Target, a DUF6527 family protein from Mycobacteriaceae (possibly one domain of a longer protein): MAAEVLADLSAGYDRLVDHGEGIETAWYPDGSVGVRHTCDRGEKRGTIICAPRLVLDEPGGHTIVNREPVTISPSVGCFDCGLHGFIQNGRWEPC

Starting binder, a nanobody (VHH): QVKLEESGGGLVQAGRSLRLSCAASEHISSLNAMGWFRQAPGKERESVAVIFISDDRTSYADSVKGRFTISRDNAKKTLYLQMNSLKPEDTAVYYCAAKSGSRSGFKSWGQGTQVTVSS

Co-folded model of the target and the binder:
């Protein structure tokens, strides 16, 4: 079978941390963090690699509780593909 | 696979409100997430609002934050999108979609309902 090359919209990070199940955090020089994953947007829009950036330390956003092992509160996700879960003690916990 | 049917679209003047409904063939509590997507002519379909069923967290496109509200009524098996302060830029076909498992994508889609906002 031929391998597909997925468009990757997560470029620019200087650090990746693997949390299992294909879920990573991508850490960017400007201090932002994204949840890097294979984003299955359905048949019409296709599959890409994306890293939606978290809105940090604002109402309705997220807090980096610990950088090592990574813990982020509350749950994170991607509203394009419906990814949803927790990053707790460095591990991905889907919900 | 859950079946979804949108309703409530139409022609409205800018500044007015509209509420979309999406009837589901299964209990919403059995799903992982539901959402509203839209596609304007000549543009890619985009996510508008999503609700994650396990914790009721919601996410909105920046362009609609503060104006649109996603909600659900489990007894009626219905998802809603309340659209206030409508702008011509909100003109699109609006789709309801559902995701049944934590590791699947949005695989169930309605046929869409047209929303047209006149200035």
């Amino acid at each position: 079978m031929a391998a597909e090359v997925l468009a990757d919209l997560s470029a620019g990070y200087d650090r990746l941390v693997d949390h299992g199940e294909g879920i990573e955090t991508a850490w960017y020089p400007d201090g932002s963090v994204g949840v890097r994953h294979t984003c299955d947007r359905g048949e019409k829009r296709g599959t890409i690699i994306c890293a939606p950036r978290l809105v940090l330390d604002e109402p309705g956003g997220h807090t980096i509780v610990n950088r090592e092992p990574v813990t982020i509160s509350p749950s994170v996700g991607c509203f394009d593909c419906g990814l949803h879960g927790f990053i707790q003690n460095g591990r991905w916990e889907p919900c | 696979q859950v079946k979804l049917e949108e309703s409530g679209g139409g022609l409205v003047q800018a500044g007015r409100s509209l509420r979309l409904s999406c009837a589901a063939s299964e209990h919403i509590s059995s799903l992982n997430a539901m959402g509203w997507f839209r596609q304007a002519p000549g543009k890619e379909r985009e996510s508008v609002a999503v609700i994650f069923i396990s914790d009721d967290r919601t996410s909105y496109a920046d362009s609609v934050k503060g104006r649109f509200t996603i909600s659900r009524d489990n007894a009626k098996k219905t998802l809603y999108l309340q659209m206030n302060s409508l702008k011509p830029e909100d003109t699109a076909v609006y789709y309801c979609a559902a995701k049944s498992g934590s590791r699947s994508g949005f695989k169930s889609w309605g046929q869409g309902t047209q929303v047209t906002v006149s200035s």

Residues are numbered sequentially along each chain as shown, not by an antibody numbering scheme. Both the structures and the binding effects described here are computed estimates, and only experiments could confirm them.

The target site mixes strand and loop residues. Phe79 offers an aromatic surface, with Asp80, Cys81 and Gly82 following it in sequence. His84 and Ser75 offer polar groups, Asp40 offers negative charge, and Pro74, Val76 and Gly77 add a mostly nonpolar patch. Cys95 lies at the end of the chain.

In the starting model, the binder's Ser47, Val50, Ser59 and Ala61 gather around target Phe79, and Ser47 also hydrogen-bonds to target Asp80. In CDR2, Phe52 rests against target Gly82 and His84, Asp55 hydrogen-bonds to target Ser75 and His84, and Arg57 lies against target Pro74. In CDR3, Lys99 contacts target Gly82, Phe106 covers target Asp80, Cys81 and Gly82, Arg103 forms a salt bridge with target Glu21, and Lys107 forms one with target Asp40. Binder Asn32, in CDR1, hydrogen-bonds to the backbone of target Cys95. The backbone of binder Arg45, in the framework, hydrogen-bonds to the target's own Arg45. This design is the first incumbent.

## Trial 1: S59Y

S59Y is computed to be strongly unfavorable, so the incumbent stays. Binder Ser59 sits in CDR2, where its small side chain lies against target Phe79. With tyrosine there, the model no longer settles on a reliable placement of the binder. Tyrosine is aromatic and could in principle suit a phenylalanine, so the likelier problem is size: a much larger side chain has to fit where serine sat.

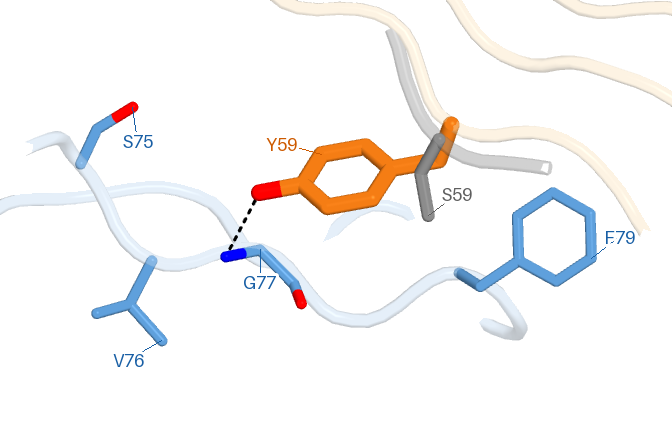
Close-up of S59Y, with the old side chain in gray, the new one in orange and target residues Ser75, Val76, Gly77 and Phe79 in blue. Here and below, any dashes link polar atoms that lie close in one sampled model; the description keeps to bonds found in a majority of the models.

## Trial 2: R57Y + R103K

Together, R57Y and R103K are predicted to bind much more weakly than the incumbent, which is retained. Binder Arg57, in CDR2, lies along target Pro74; binder Arg103, in CDR3, pairs with target Glu21. The double mutant has no dependable predicted interface. Lysine keeps the positive charge at 103, so lost charge there is not an obvious cause. The contacts do not say which mutation does the harm.

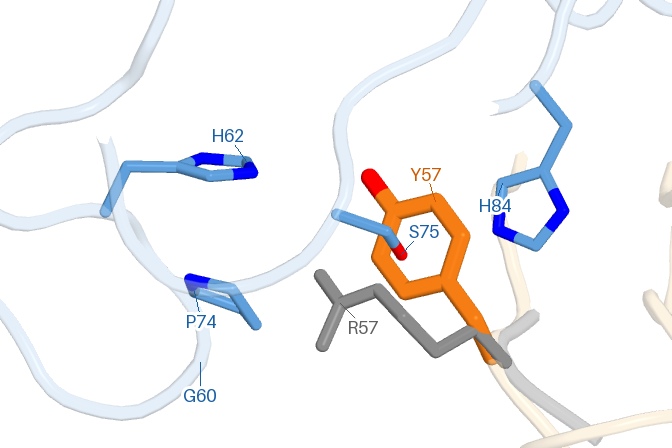
Close-up of R57Y, with target residues Gly60, His62, Pro74, Ser75 and His84.

## Trial 3: F106Y

F106Y ranks lower than the incumbent and is not carried forward. Binder Phe106, in CDR3, covers target Asp80, Cys81 and Gly82, and tyrosine covers the same three residues. The visible loss is elsewhere: the side chain of binder Ser47 gives up its hydrogen bond to the backbone of target Phe79. Tyrosine keeps the aromatic ring but adds a polar hydroxyl that gains no new partner in the model, which may be part of the cost.

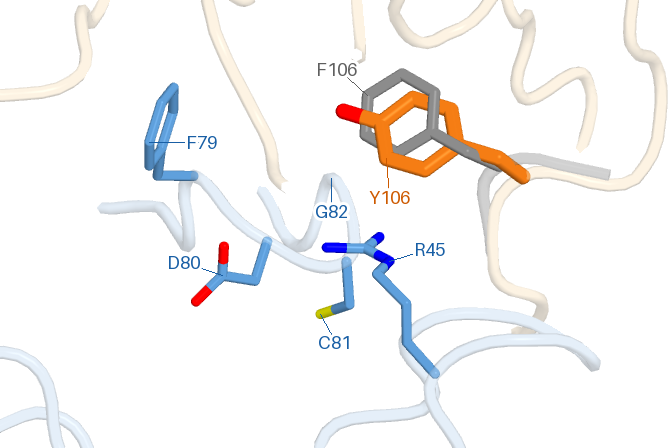
Close-up of F106Y, with target residues Arg45, Phe79, Asp80, Cys81 and Gly82.

## Trial 4: S54N

S54N is predicted to be deleterious, and the incumbent remains in place. Binder Ser54, in CDR2, makes only marginal contact with target His84 and Cys95, and asparagine does no more. Other contacts shift: binder Ser102 now rests against target Cys95, while binder Lys107 loses its salt bridge with target Asp40. Losing a pairing of opposite charges for a small nonpolar contact is a plausible reason for the weaker prediction.

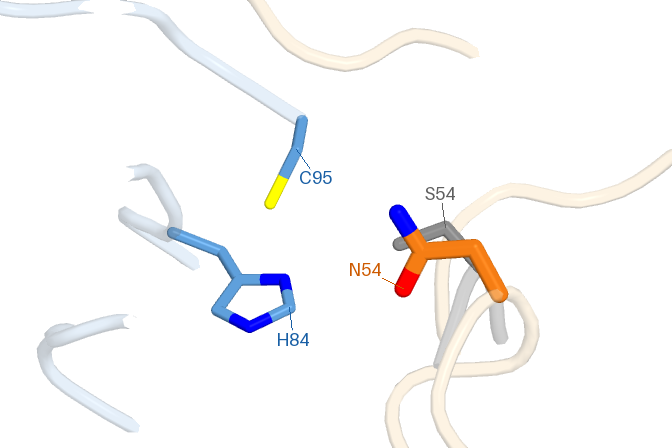
Close-up of S54N, with target residues His84 and Cys95.

## Trial 5: S54T + R103Y

The pair S54T and R103Y is predicted to be highly damaging, leaving the incumbent unchanged. Threonine at binder position 54 keeps a hydroxyl and adds a little bulk beside target His84 and Cys95. Tyrosine at binder position 103 removes the positive charge that faces target Glu21. The model finds no trustworthy arrangement for the pair, and because the mutations arrive together, neither can be blamed alone.

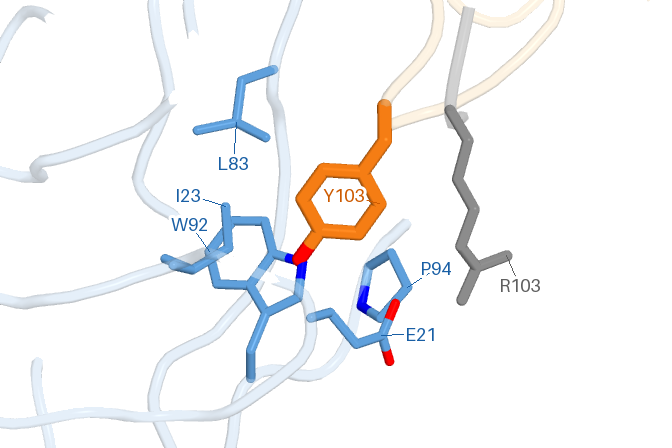
Close-up of R103Y, the variant laid onto the earlier design's pose, with target residues Glu21, Ile23, Leu83, Trp92 and Pro94.

## Trial 6: K99R + R103G

K99R with R103G ranks far below the incumbent, which stays. Binder Lys99, in CDR3, lies against target Gly82 and its side chain hydrogen-bonds to that residue's backbone. Arginine keeps the positive charge but is larger. Glycine at binder position 103 removes the side chain that reaches target Glu21. The combined variant loses any well-defined predicted interface, and the separate contributions stay unknown.

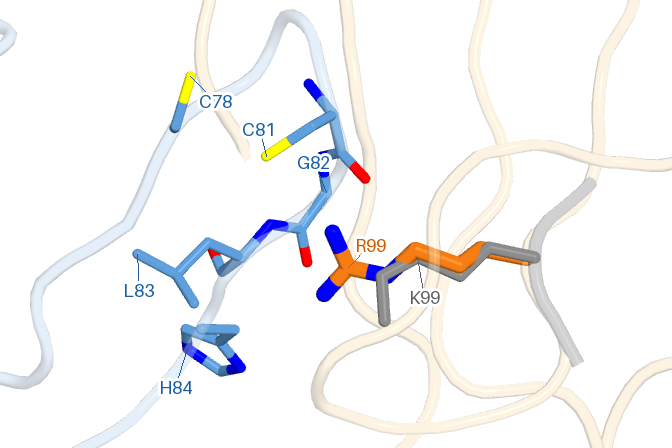
Close-up of K99R, the variant laid onto the earlier design's pose, with target residues Cys78, Cys81, Gly82, Leu83 and His84.

## Trial 7: F52V + S102E

F52V and S102E together are computed to be strongly unfavorable, and the incumbent holds. Binder Phe52, in CDR2, lays its ring against target Gly82 and His84; valine is smaller and not aromatic, so it offers less surface. Binder Ser102, in CDR3, only grazes target Pro94 and Cys95, and glutamate brings negative charge there. The lost aromatic surface is a reasonable suspect, but the pairing leaves this unproven, and the model gives no reliable pose to inspect.

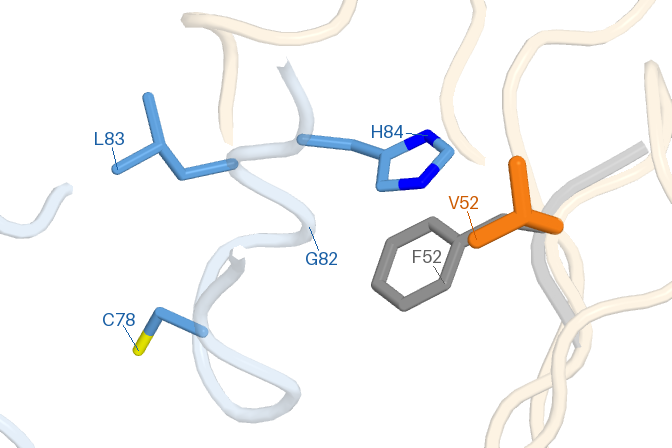
Close-up of F52V, the variant laid onto the earlier design's pose, with target residues Cys78, Gly82, Leu83 and His84.

## Trial 8: R57I

R57I is predicted to bind more weakly than the incumbent, so it is set aside. Binder Arg57 is the CDR2 residue lying along target Pro74. Isoleucine replaces its long, charged side chain with a shorter, greasy one. That might seem compatible with a proline, yet the predicted interface becomes unreliable. The contacts offer no clear explanation.

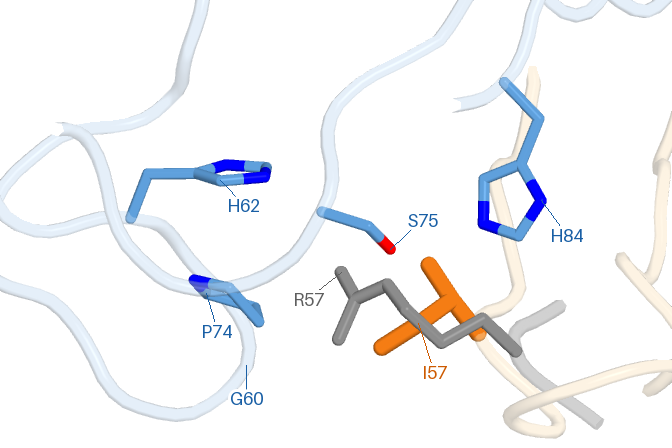
Close-up of R57I, with target residues Gly60, His62, Pro74, Ser75 and His84.

## Trial 9: S59F

S59F is predicted to be severely damaging, and the incumbent is kept. The mutation places a phenylalanine where binder Ser59 rests against target Phe79. It has no hydroxyl, unlike the tyrosine of trial 1, but the result is similar: no dependable interface. Since both large aromatic side chains fail in the predictions, bulk remains the simplest explanation.

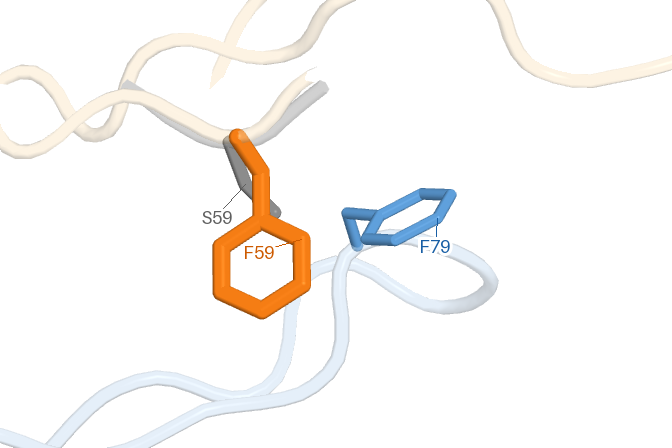
Close-up of S59F, with target residue Phe79.

## Trial 10: V50I + F106L

The combination of V50I and F106L ranks far lower than the incumbent and is dropped. Binder Val50, in CDR2, touches target Phe79, and isoleucine is a slightly larger side chain of the same nonpolar kind. Binder Phe106 covers target Asp80, Cys81 and Gly82, and leucine gives up its aromatic ring. The model cannot place the double mutant with confidence. Loss of the ring may matter, but this trial does not separate it from the change at 50.

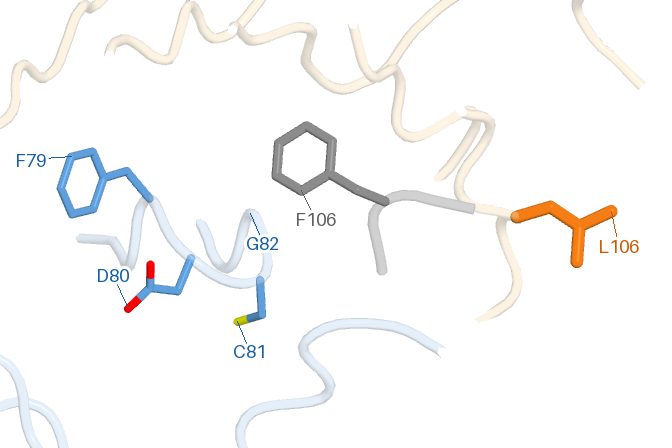
Close-up of F106L, the variant laid onto the earlier design's pose, with target residues Phe79, Asp80, Cys81 and Gly82.

## Trial 11: R103E

R103E is predicted to bind far more tightly than the incumbent and becomes the new incumbent. The mutation reverses the charge at binder position 103, ending the salt bridge with target Glu21, and the new glutamate has no lasting contact with the target.

The gains appear elsewhere. Binder Phe52 now also touches target Gly77, binder Ser54 hydrogen-bonds to target His84, and binder Ser104 hydrogen-bonds to target Asp40. In exchange, binder Ala61 leaves target Phe79, and binder Lys99 loses its hydrogen bond to the backbone of target Gly82. Two negative charges repel, so glutamate probably disfavors the old approach to Glu21; the benefit seems to come indirectly, through the rearranged interface.

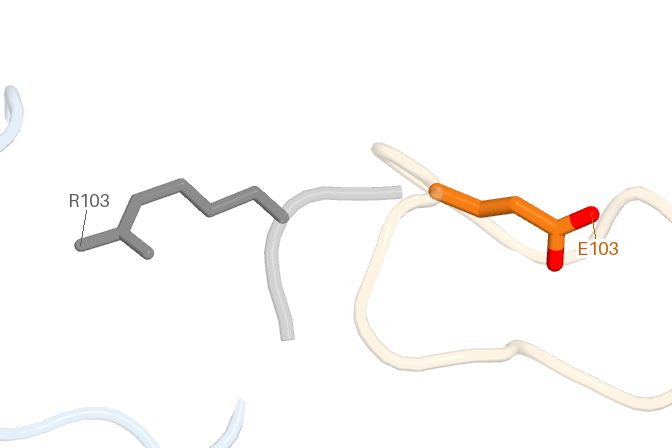
Close-up of R103E, with the old binder laid onto the new pose and no target residue close enough to be drawn.

## Trial 12: F52Y + S104K

Against the new incumbent, F52Y plus S104K is predicted to be strongly deleterious, and R103E is carried on without them. Binder Phe52 now lies against target Gly77, Gly82 and His84; tyrosine keeps the ring and adds a hydroxyl. Binder Ser104, in CDR3, touches and hydrogen-bonds to target Asp40. Lysine there should be attracted to the aspartate by charge, but it is much larger than serine. No reliable interface is predicted, and the contacts do not show which mutation is responsible.

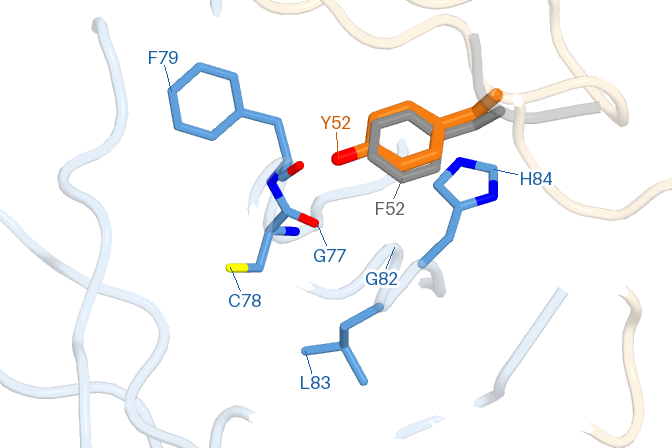
Close-up of F52Y, with target residues Gly77, Cys78, Phe79, Gly82, Leu83 and His84.

## Trial 13: F52L + F106L

F52L and F106L together are computed to be highly unfavorable, so the incumbent does not change. The two phenylalanines cover neighboring ground: binder Phe52 meets target Gly77, Gly82 and His84, while binder Phe106 meets target Asp80, Cys81 and Gly82. Leucine is nonpolar but has no ring. Replacing both removes two aromatic surfaces at once, a likely reason that no well-defined pose survives, although the share due to each is unknown.

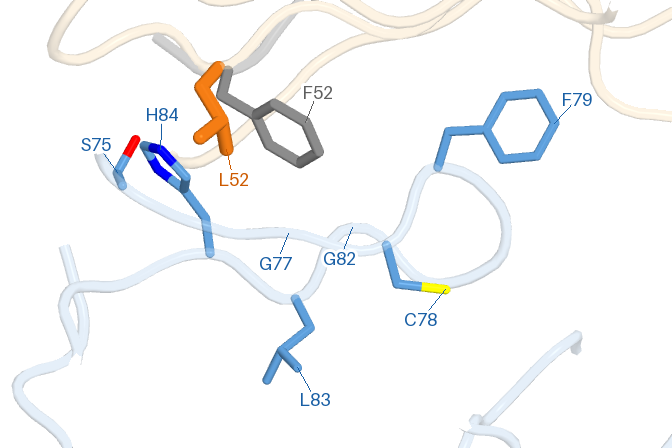
Close-up of F52L, the variant laid onto the earlier design's pose, with target residues Ser75, Gly77, Cys78, Phe79, Gly82, Leu83 and His84.

## Trial 14: S54I

S54I ranks far lower than the incumbent and is rejected. In the incumbent, binder Ser54 hydrogen-bonds to target His84 and also rests against target Cys95. Isoleucine keeps the contact with Cys95 but cannot make the hydrogen bond, because its side chain has no polar group. Replacing a small polar residue with a bulkier greasy one beside a histidine is the probable source of the penalty.

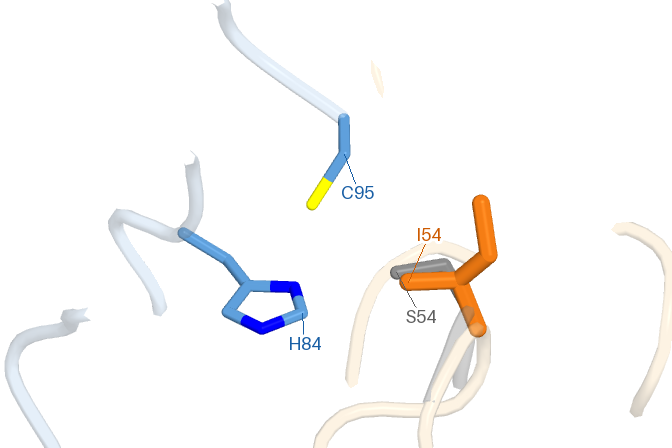
Close-up of S54I, with target residues His84 and Cys95.

## Trial 15: R57S + T58K

R57S with T58K is predicted to be neutral, roughly level with the incumbent, which is kept. Since R103E, binder Arg57 not only touches target Pro74 but also hydrogen-bonds through its side chain to the backbones of target Gly60 and Ser75. Serine gives these up and hydrogen-bonds to target His84 instead. Position 58 has no lasting target contact either before or after, and binder Ala61 returns to target Phe79. New contacts may roughly offset the lost ones.

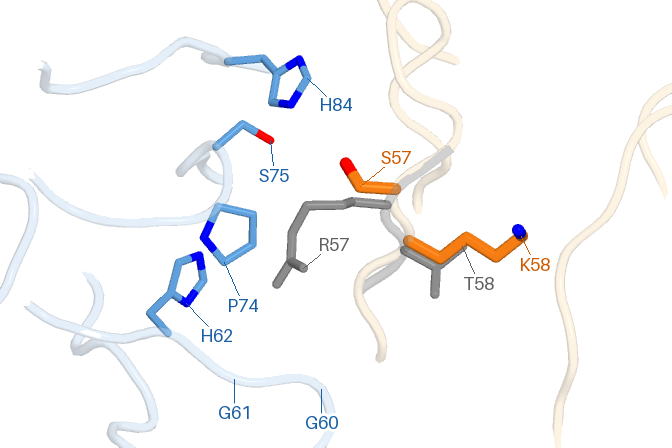
Close-up of R57S and T58K, with target residues Gly60, Gly61, His62, Pro74, Ser75 and His84.

## Trial 16: F52G + G105T

F52G and G105T are jointly predicted to be very damaging, and the incumbent stands. Glycine removes the entire side chain with which binder Phe52 covers target Gly77, Gly82 and His84. At position 105, in CDR3, threonine adds bulk where the binder's glycine only brushes target Asp40 and Cys81. Losing the ring probably contributes, but the added bulk could too, and no dependable pose remains to tell them apart.

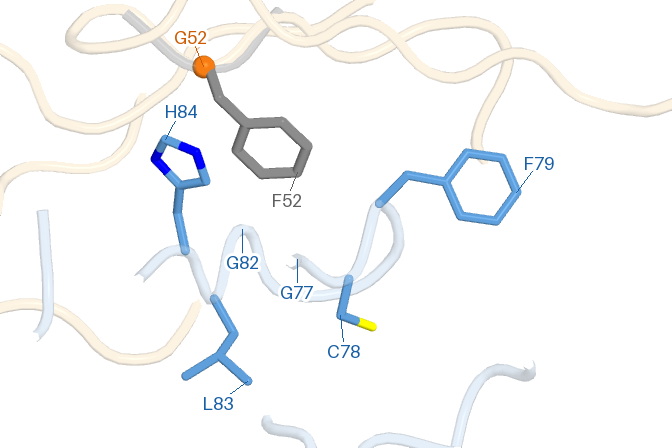
Close-up of F52G, the variant laid onto the earlier design's pose, with target residues Gly77, Cys78, Phe79, Gly82, Leu83 and His84.

## Trial 17: R57N

R57N is predicted to bind much more weakly, and the incumbent is retained. Asparagine is polar but shorter than arginine. It loses the hydrogen bonds to the backbones of target Gly60 and Ser75 and the contact with target Pro74, leaving only slight contact with target Ser75 and His84. Binder Ser54 also loses its hydrogen bond to target His84. Unlike the serine in trial 15, asparagine finds no firm replacement contact, which fits the poorer prediction.

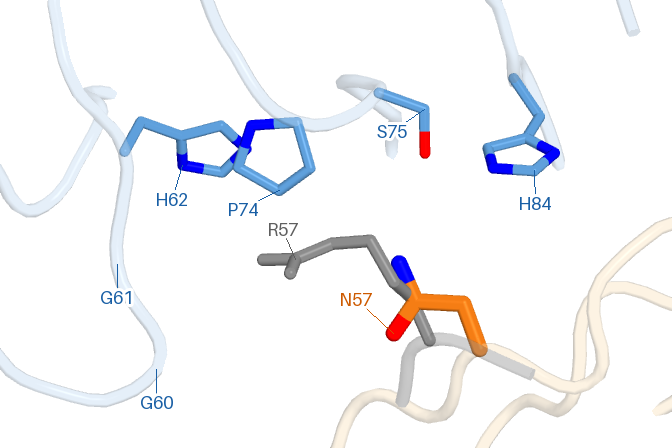
Close-up of R57N, with target residues Gly60, Gly61, His62, Pro74, Ser75 and His84.

## Trial 18: R57L + K107R

R57L together with K107R is predicted to be advantageous, a plain improvement, and the pair joins R103E in the new incumbent. Leucine at binder position 57 gives up arginine's contacts with target Gly60, Pro74 and Ser75 and settles against target Val76, a match of two nonpolar side chains. Arginine at binder position 107 keeps the positive charge and the salt bridge with target Asp40.

Binder Ala61 regains target Phe79, while binder Ser54 loses its hydrogen bond to target His84. The nonpolar match at 57 is a plausible source of the gain, but the mutations are not tested separately.

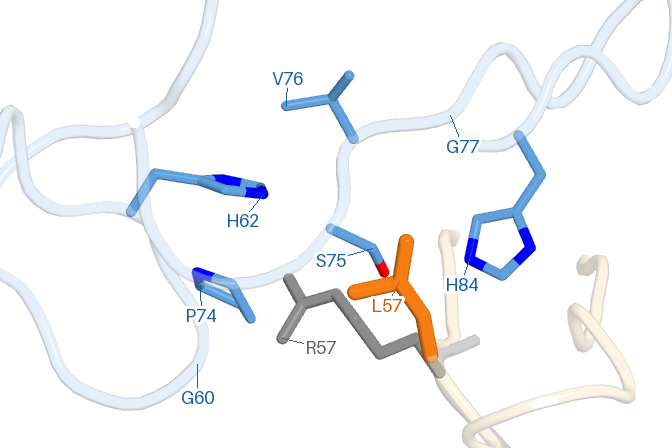
Close-up of R57L, with target residues Gly60, His62, Pro74, Ser75, Val76, Gly77 and His84.

## Trial 19: S104T + F106K

S104T plus F106K is computed to be strongly unfavorable against the incumbent, which remains. Threonine at binder position 104 keeps a hydroxyl near target Asp40 but is slightly larger than serine. Lysine at binder position 106 replaces the aromatic ring over target Asp80, Cys81 and Gly82 with a flexible charged chain. Attraction to Asp80 evidently does not rescue the pair in the model. Loss of the ring is the likelier fault, though the two mutations remain entangled.

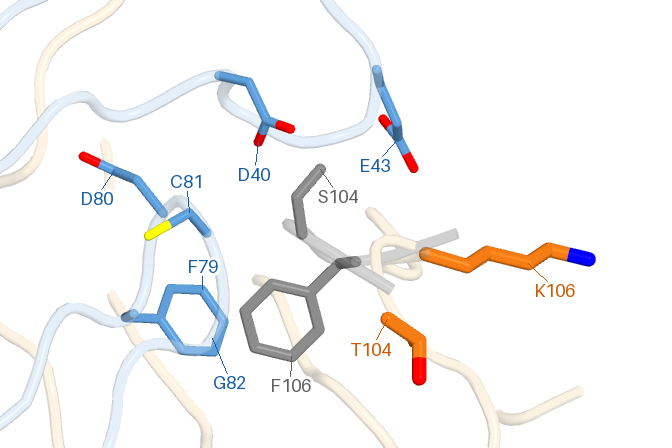
Close-up of F106K and S104T, with target residues Asp40, Glu43, Phe79, Asp80, Cys81 and Gly82.

## The design that stands

The last incumbent carries R57L, R103E and K107R and is predicted to bind far more tightly than the starting nanobody, through a confidently modelled interface.

Final binder: QVKLEESGGGLVQAGRSLRLSCAASEHISSLNAMGWFRQAPGKERESVAVIFISDDLTSYADSVKGRFTISRDNAKKTLYLQMNSLKPEDTAVYYCAAKSGSESGFRSWGQGTQVTVSS

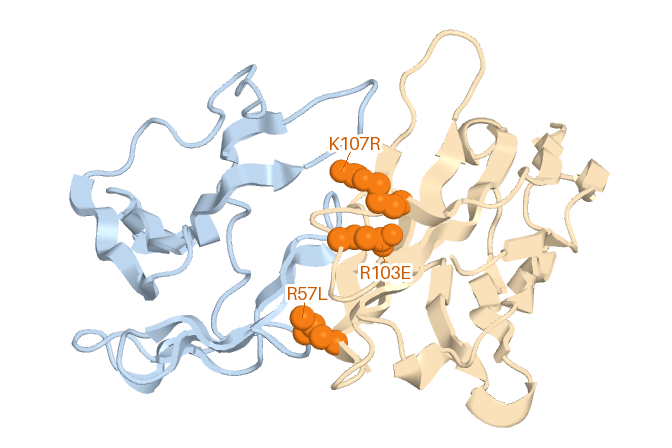
The whole final complex, with the target in pale blue, the binder in pale orange and the side chains that differ from the start shown as orange spheres.

## What this target wants from a binder

The predictions favor a compact, mostly nonpolar contact around target Phe79, edged by a few well-placed polar and charged groups. Binder Ser47, Val50, Ser59 and Ala61 surround that phenylalanine. Position 59 should stay small: tyrosine and phenylalanine, each tested alone, are both predicted to be very damaging. Ser47 is never varied, so its value is inferred only from its contacts with Phe79 and Asp80.

Two aromatic residues cover the neighboring surface. Phe52 lies over target Gly77, Cys78, Gly82 and His84, and Phe106 over Asp80, Cys81 and Gly82. Phenylalanine is the best choice seen at both. At 106, even tyrosine alone is predicted to be worse, while leucine and lysine fail only in combinations. Every replacement at 52 comes with a second mutation, so the case for Phe52 is consistent but not isolated.

Near target Asp40, positive charge at binder position 107 is favored; lysine and arginine both form the salt bridge. Ser104 adds a hydrogen bond there, and its larger replacements appear only in failing pairs. At 54, a small serine is preferred: asparagine is predicted to be worse and isoleucine much worse. Asp55, never varied, hydrogen-bonds to target Ser75 and His84.

Position 57 depends on the exact side chain. Leucine against target Val76 is favored alongside K107R, yet isoleucine alone is worse in the original background, so greasiness by itself is not the rule. Serine is tolerated alongside T58K, whereas asparagine alone is damaging.

The largest single predicted gain comes from position 103, where glutamate gives up a salt bridge and touches nothing lastingly. The predictions therefore favor judging a mutation by the whole interface it leaves behind, not by the one contact it makes or breaks. What they advise against is bulk at 59, a greasy side chain at 54 and, with less certainty, loss of the aromatic rings at 52 and 106.